Interviewer: The starting design is a 64-residue minibinder: SYKDYAIIYLRLYRKYRKFMNEKQRKRFKEFSRKKQVEAVRKGMSEEEFEKYLLEEIEKILKSR

Its target is EthD, the ethyl tert-butyl ether degradation protein from Actinomycetes: MILKPVGIYREMYRDKHGELPSLADSVTQQMLPDHAEIIGYLNNAPAGFDVMESVKHLFEEDRWIPGGSSLNSDGVWVWRQDSIEYLADQPLEIPADFVNHVRANDYTPPAVDEGDTFYDALLHYF

This is the structural model for those sequences.
Amino acid sequence: MILKPVGIYREMYRDKHGELPSLADSVTQQMLPDHAEIIGYLNNAPAGFDVMESVKHLFEEDRWIPGGSSLNSDGVWVWRQDSIEYLADQPLEIPADFVNHVRANDYTPPAVDEGDTFYDALLHYF
Amino acid sequence: SYKDYAIIYLRLYRKYRKFMNEKQRKRFKEFSRKKQVEAVRKGMSEEEFEKYLLEEIEKILKSR
């Protein structure tokens, strides 16, 4: 099982995931018309992995995000707790297939089968 | 470290979640979030952290 990343950026890791997009390269001009509903979807993840690390904000000095490296998933996509903050606070590119997936689910994440293969896939972004 | 506490939590959750209903899973997750923050603040040993989580699991499973 492979989970697809959304809002996970290479700056969030030191020694892995160089293939991820840069946050800086993801800045766009405007938010989607359903931006608030998409953020609502991200906040209602049915499954996850709580990591209560305070992570340093990528570009704001002396700002820490409580639990920022916690992982969230709907069984298809994976994002971090700090991903939600960055996506909420500024216009960032969101993969078109994620947007279509959220809209197809009427902005309500489906239930997830939280088996071992799911958690092993989730740990890829730990 | 933060990562060590999180891994202990996940190992225990993966092992015991099948014995919990939805409300019990939420109770354990909330307890673990608070305990992880406390463990970091106090420099808690991994053994002590795991013991607290196992005690909460025992309480949860005894209640149902």

How does the binder sit?

Designer: Its first helix lays Ala6 and Leu10 on a hydrophobic patch formed by EthD's Phe49, Val51, Tyr119, Leu123 and Phe126, while Arg14 and Arg17 pair with nearby target acids. The second helix meets EthD's Asp50 and Met52. All structures and binding changes here are computed, not measured.

Interviewer: The binder's Tyr2 touches EthD's Glu53, and Arg14 forms salt bridges with EthD's Asp116 and Asp120. How do asparagine in place of Tyr2 and histidine in place of Arg14 affect the bound state?

Designer: It is predicted to be greatly destabilised, with no reliable pose. Lost charge pairing is a plausible cause, but the substitutions cannot be separated.

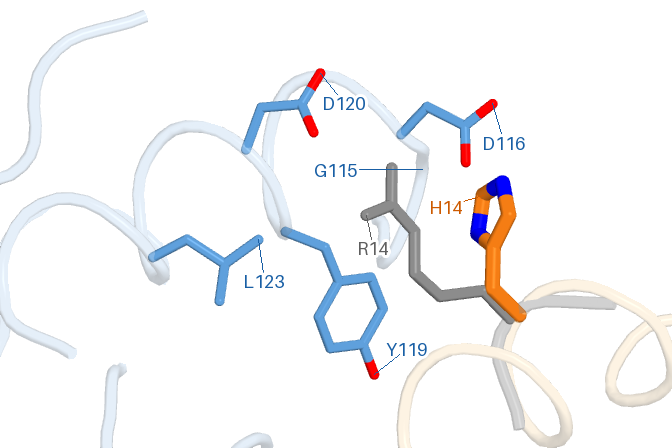
Histidine in place of Arg14, overlaid on the starting pose near target Asp116 and Asp120, with the old side chain gray, the new orange and target residues blue. Dashes in these pictures mark polar contacts in a single prediction; the description keeps to bonds found in a majority of the models.

Interviewer: The binder's Ile7 rests on EthD's Phe126, and Arg17 pairs with EthD's Glu114. How would you classify leucine in place of Ile7 with valine in place of Arg17?

Designer: Neutral for predicted affinity, so neither is kept. Leu7 holds the same contact, while Val17 makes no lasting one. The binder's Tyr13 and Arg25 take up Glu114, perhaps compensating.

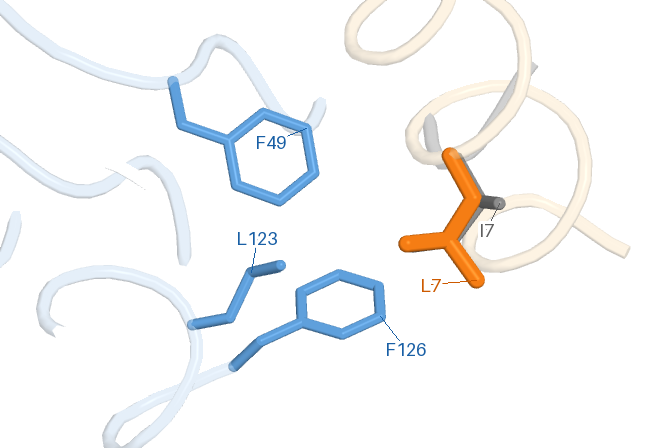
Leucine in place of Ile7, near target Phe49, Leu123 and Phe126.

Interviewer: The binder's Tyr13 lies against EthD's Tyr119. Is glutamine in its place an improvement?

Designer: No, a predicted step backward. Gln13 only grazes EthD's Glu114 and Tyr119, suggesting that a polar amide replaces the ring's packing poorly.

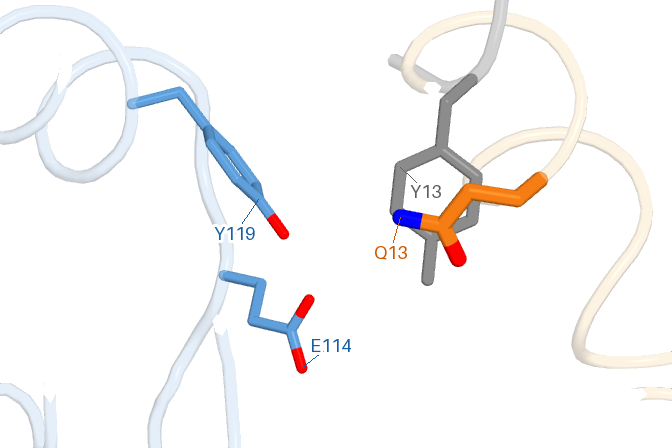
Glutamine in place of Tyr13, near target Glu114 and Tyr119.

Interviewer: The binder's Arg17 pairs with EthD's Glu114, while Lys29 brushes that acid and EthD's Asp50. With tyrosine in place of Arg17 and glutamate in place of Lys29, is the complex more or less stable?

Designer: Much less stable in the prediction, with no dependable placement. Losing Arg17 is tolerated in the valine variant, so I suspect tyrosine's bulk or repulsion between Glu29 and the target's acids.

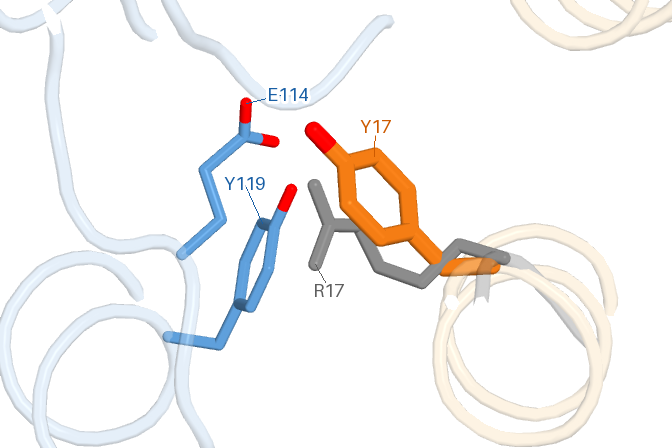
Tyrosine in place of Arg17, overlaid on the starting pose near target Glu114 and Tyr119.

Interviewer: What does glutamine alone in place of Arg14, the partner of EthD's Asp116 and Asp120, do to the bound state?

Designer: The modelled state is strongly destabilised. Gln14 hydrogen-bonds to Asp116 and still touches EthD's Tyr119, but the salt bridges vanish. Positive charge appears important here.

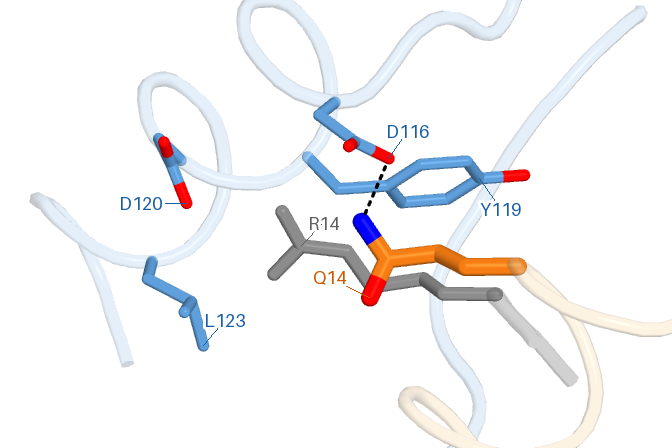
Glutamine in place of Arg14, near target Asp116, Tyr119 and Asp120.

Interviewer: The binder's Lys3 touches EthD's Phe126, and Gln36 hydrogen-bonds to the target backbone at Asp50 and Met52. What is the effect of phenylalanine in place of each?

Designer: Highly detrimental to predicted affinity, and the pose is uncertain. A phenyl ring cannot supply Gln36's hydrogen bonds, which may explain it.

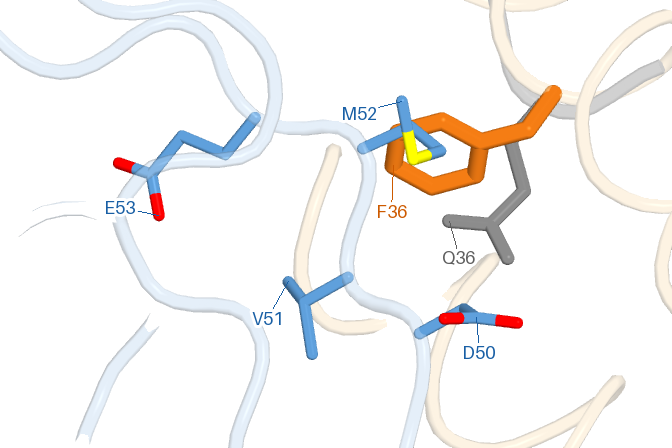
Phenylalanine in place of Gln36, overlaid on the starting pose near target Asp50 and Met52.

Interviewer: The binder's Leu10 nestles among EthD's Phe49, Tyr119 and Leu123. Does glutamine in its place improve on the current lead, still the starting design?

Designer: No, it is predicted to be far worse. Gln10 hydrogen-bonds to the backbone of EthD's Gly48 but leaves Leu123, and neighbouring binder residues lose packing. A polar group probably suits this greasy patch badly.

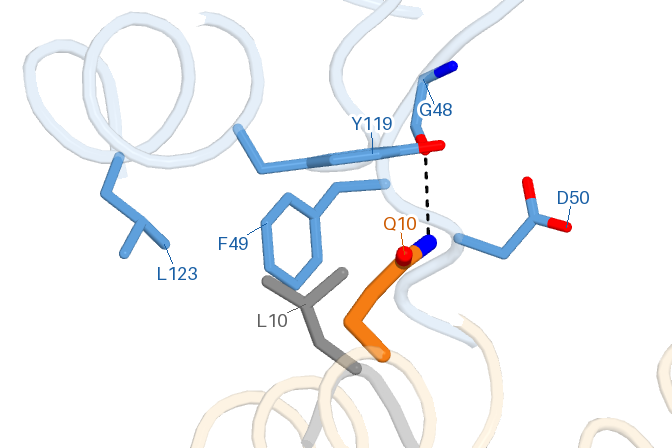
Glutamine in place of Leu10, near target Gly48, Phe49, Tyr119 and Leu123.

Interviewer: With only phenylalanine in place of Lys3, which leans on EthD's Phe126, is the complex more or less stable?

Designer: More stable, as modelled, and this becomes the current lead. Phe3 touches both Phe49 and Phe126 of EthD, plausibly extending the aromatic cluster, although some neighbouring contacts drop away. That points to the Gln36 substitution as the trouble in the earlier pair.

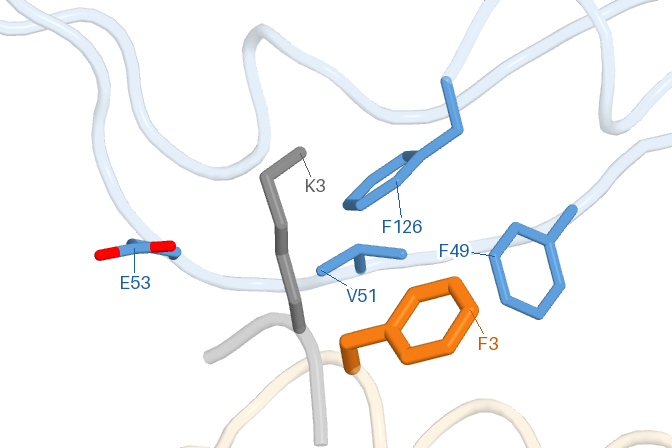
Phenylalanine in place of Lys3, near target Phe49 and Phe126.

Interviewer: The binder's Leu10 now contacts EthD's Phe49 and Tyr119. How does serine in its place affect the bound state?

Designer: It is computed to be severely destabilised. Ser10 keeps only Phe49, which the binder's Phe3 and Ala6 both lose. Serine seems too small and polar to fill the site.

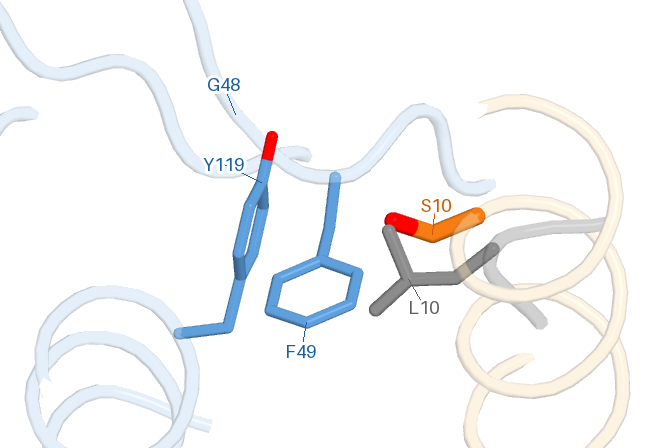
Serine in place of Leu10, near target Gly48, Phe49 and Tyr119.

Interviewer: The binder's Lys29 and Arg33 both pair with EthD's Asp50, and Arg33 also touches EthD's Met52. How would you classify arginine in place of Lys29 with lysine in place of Arg33?

Designer: Enhancing for predicted affinity, and both join the current lead. Arg29 keeps the salt bridge and hydrogen-bonds to EthD's Asn72, while Lys33 retains packing without its bridge. Arginine's branched tip may link more partners from position 29, though neither substitution is isolated.

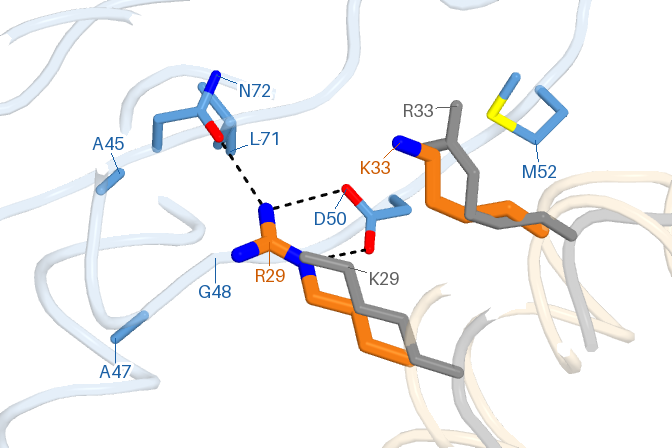
Arginine in place of Lys29 and lysine in place of Arg33, near target Asp50, Met52 and Asn72.

Interviewer: The binder's Tyr2 now touches EthD's Met52 and Glu53, and Arg14 meets EthD's Asp116 and Tyr119. Is serine in place of Tyr2 with glycine in place of Arg14 an improvement?

Designer: No, a large predicted step backward, without a trustworthy pose. Glycine removes the charge and may loosen the helix, and losing the tyrosine ring could add to that.

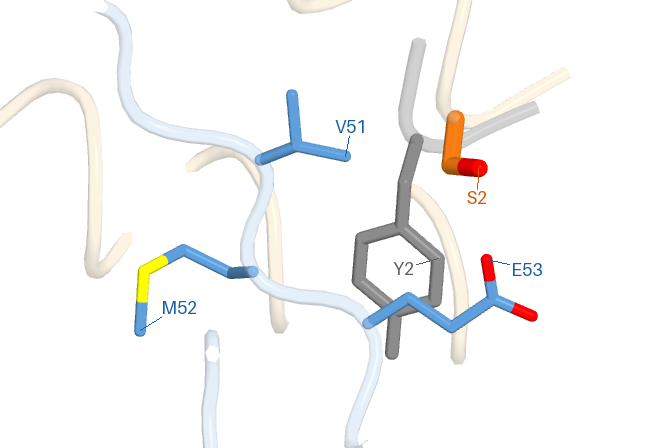
Serine in place of Tyr2, overlaid on the lead's pose near target Met52 and Glu53.

Interviewer: The binder's Phe3 contacts EthD's Phe49 and Phe126, and Ala6 sits against EthD's Phe49 and Val51. How stable is the complex with tyrosine in place of Phe3 and leucine in place of Ala6?

Designer: Far less stable, by prediction, and no clear pose emerges. Leucine may overcrowd alanine's snug spot, or the added hydroxyl may resist burial.

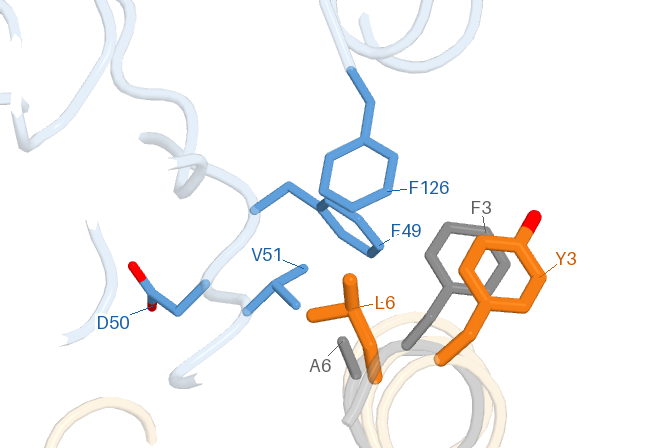
Tyrosine in place of Phe3 and leucine in place of Ala6, overlaid on the lead's pose near target Phe49, Val51 and Phe126.

Interviewer: The binder's Phe3 and Leu10 share EthD's Phe49. What happens to the bound state with tryptophan in place of Phe3 and phenylalanine in place of Leu10?

Designer: It is predicted to be destabilised. Trp3 trades Phe49 for EthD's Val51. Phe10 keeps leucine's partners, but the binder's Arg14 loses EthD's Tyr119. The larger rings may disturb the fit.

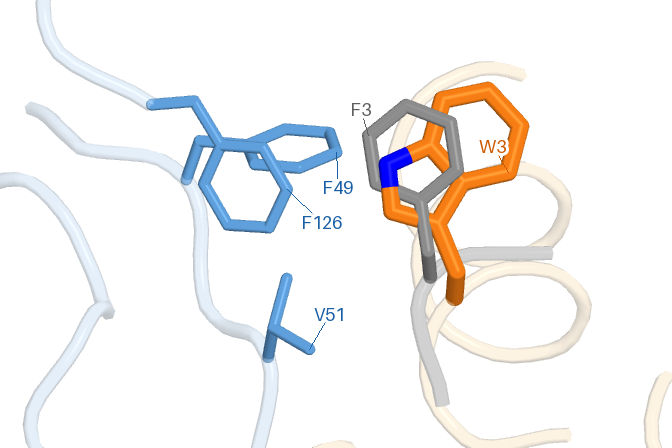
Tryptophan in place of Phe3, near target Phe49, Val51 and Phe126.

Interviewer: The binder's Tyr2 lies on EthD's Met52 and Glu53, and Leu10 on EthD's Phe49 and Tyr119. How do you rate isoleucine in place of Tyr2 with tyrosine in place of Leu10?

Designer: Very detrimental to computed affinity. Both positions keep their partners, so their own contacts don't explain it. The binder's Phe3 and Ile7 lose Phe49, possibly through crowding by Tyr10.

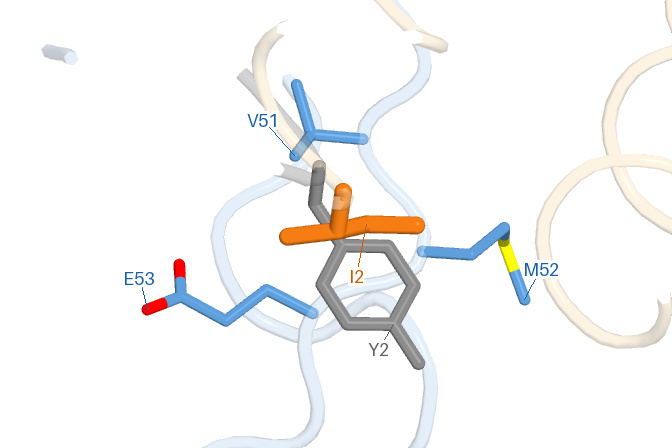
Isoleucine in place of Tyr2, near target Val51, Met52 and Glu53.

Interviewer: The binder's Tyr13 now hydrogen-bonds to EthD's Glu114, which also pairs with Arg17. Does methionine in place of Tyr13 with valine in place of Arg17 improve on the current lead?

Designer: Yes, a predicted improvement, and both are kept. Met13 rests on EthD's Tyr119, and Val17 on Glu114. The binder's Leu10 regains EthD's Leu123, and Arg14 its bridge to EthD's Asp120. Flexible, nonpolar methionine may help the helix settle, but the credit belongs to the pair.

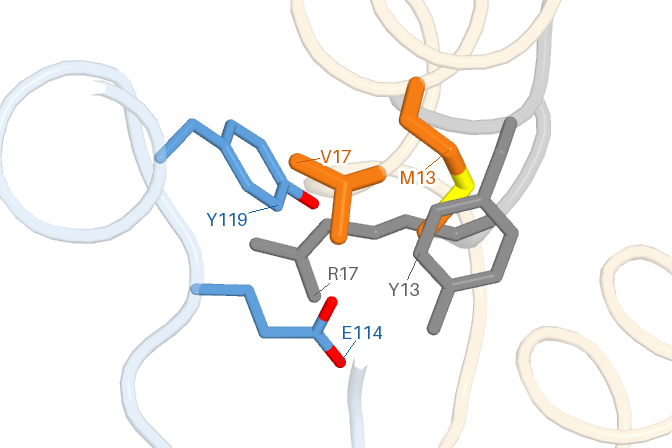
Methionine in place of Tyr13 and valine in place of Arg17, near target Glu114 and Tyr119.

Interviewer: The binder's Arg14 bridges EthD's Asp116 and Asp120, and Gln36 holds the target backbone. With phenylalanine in place of Arg14 and tyrosine in place of Gln36, is the complex more or less stable?

Designer: Much less stable in the model, with no credible pose. The rings probably cannot reproduce either polar anchor.

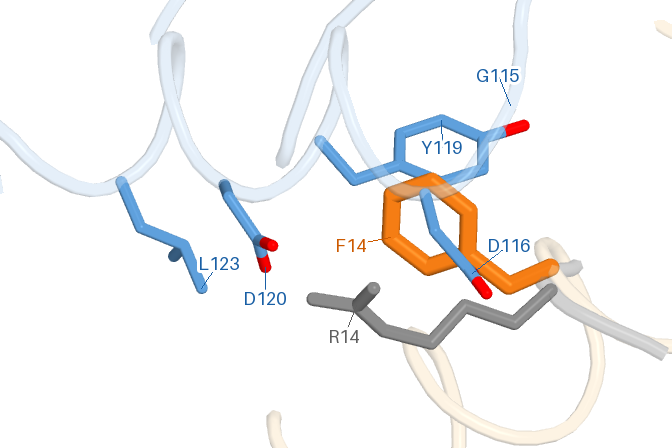
Phenylalanine in place of Arg14, overlaid on the lead's pose near target Asp116, Tyr119 and Asp120.

Interviewer: Which design comes out best overall?

Designer: The one carrying Phe3, Met13, Val17, Arg29 and Lys33. Its interface is confidently modelled, and it is predicted to bind far better than the start: SYFDYAIIYLRLMRKYVKFMNEKQRKRFREFSKKKQVEAVRKGMSEEEFEKYLLEEIEKILKSR

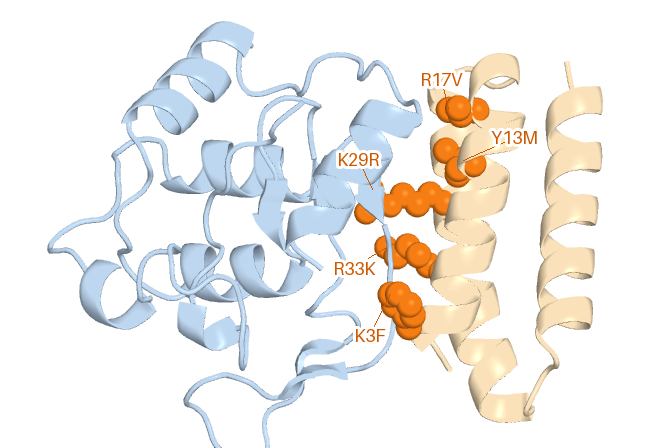
The final complex, with the target pale blue, the binder pale orange and the substituted side chains as orange spheres.

Interviewer: So what does EthD want from a binder?

Designer: The predictions favor a closely fitted hydrophobic face: Phe3, a small Ala6, Leu10 and Met13 against EthD's patch around Phe49 and Tyr119, with Val17 accompanying Met13. Around it they favor positive charge, with Arg14 facing EthD's Asp116 and Asp120, and Arg29, alongside Lys33, facing EthD's Asp50. Gln36 supplies hydrogen bonds to the target backbone.

They disfavor removing the charge at binder position 14, polar residues at 10 and glutamine at 13. On the less direct evidence of paired substitutions, they also argue against rings at 10 or 36, extra bulk at 6 and an acid at 29.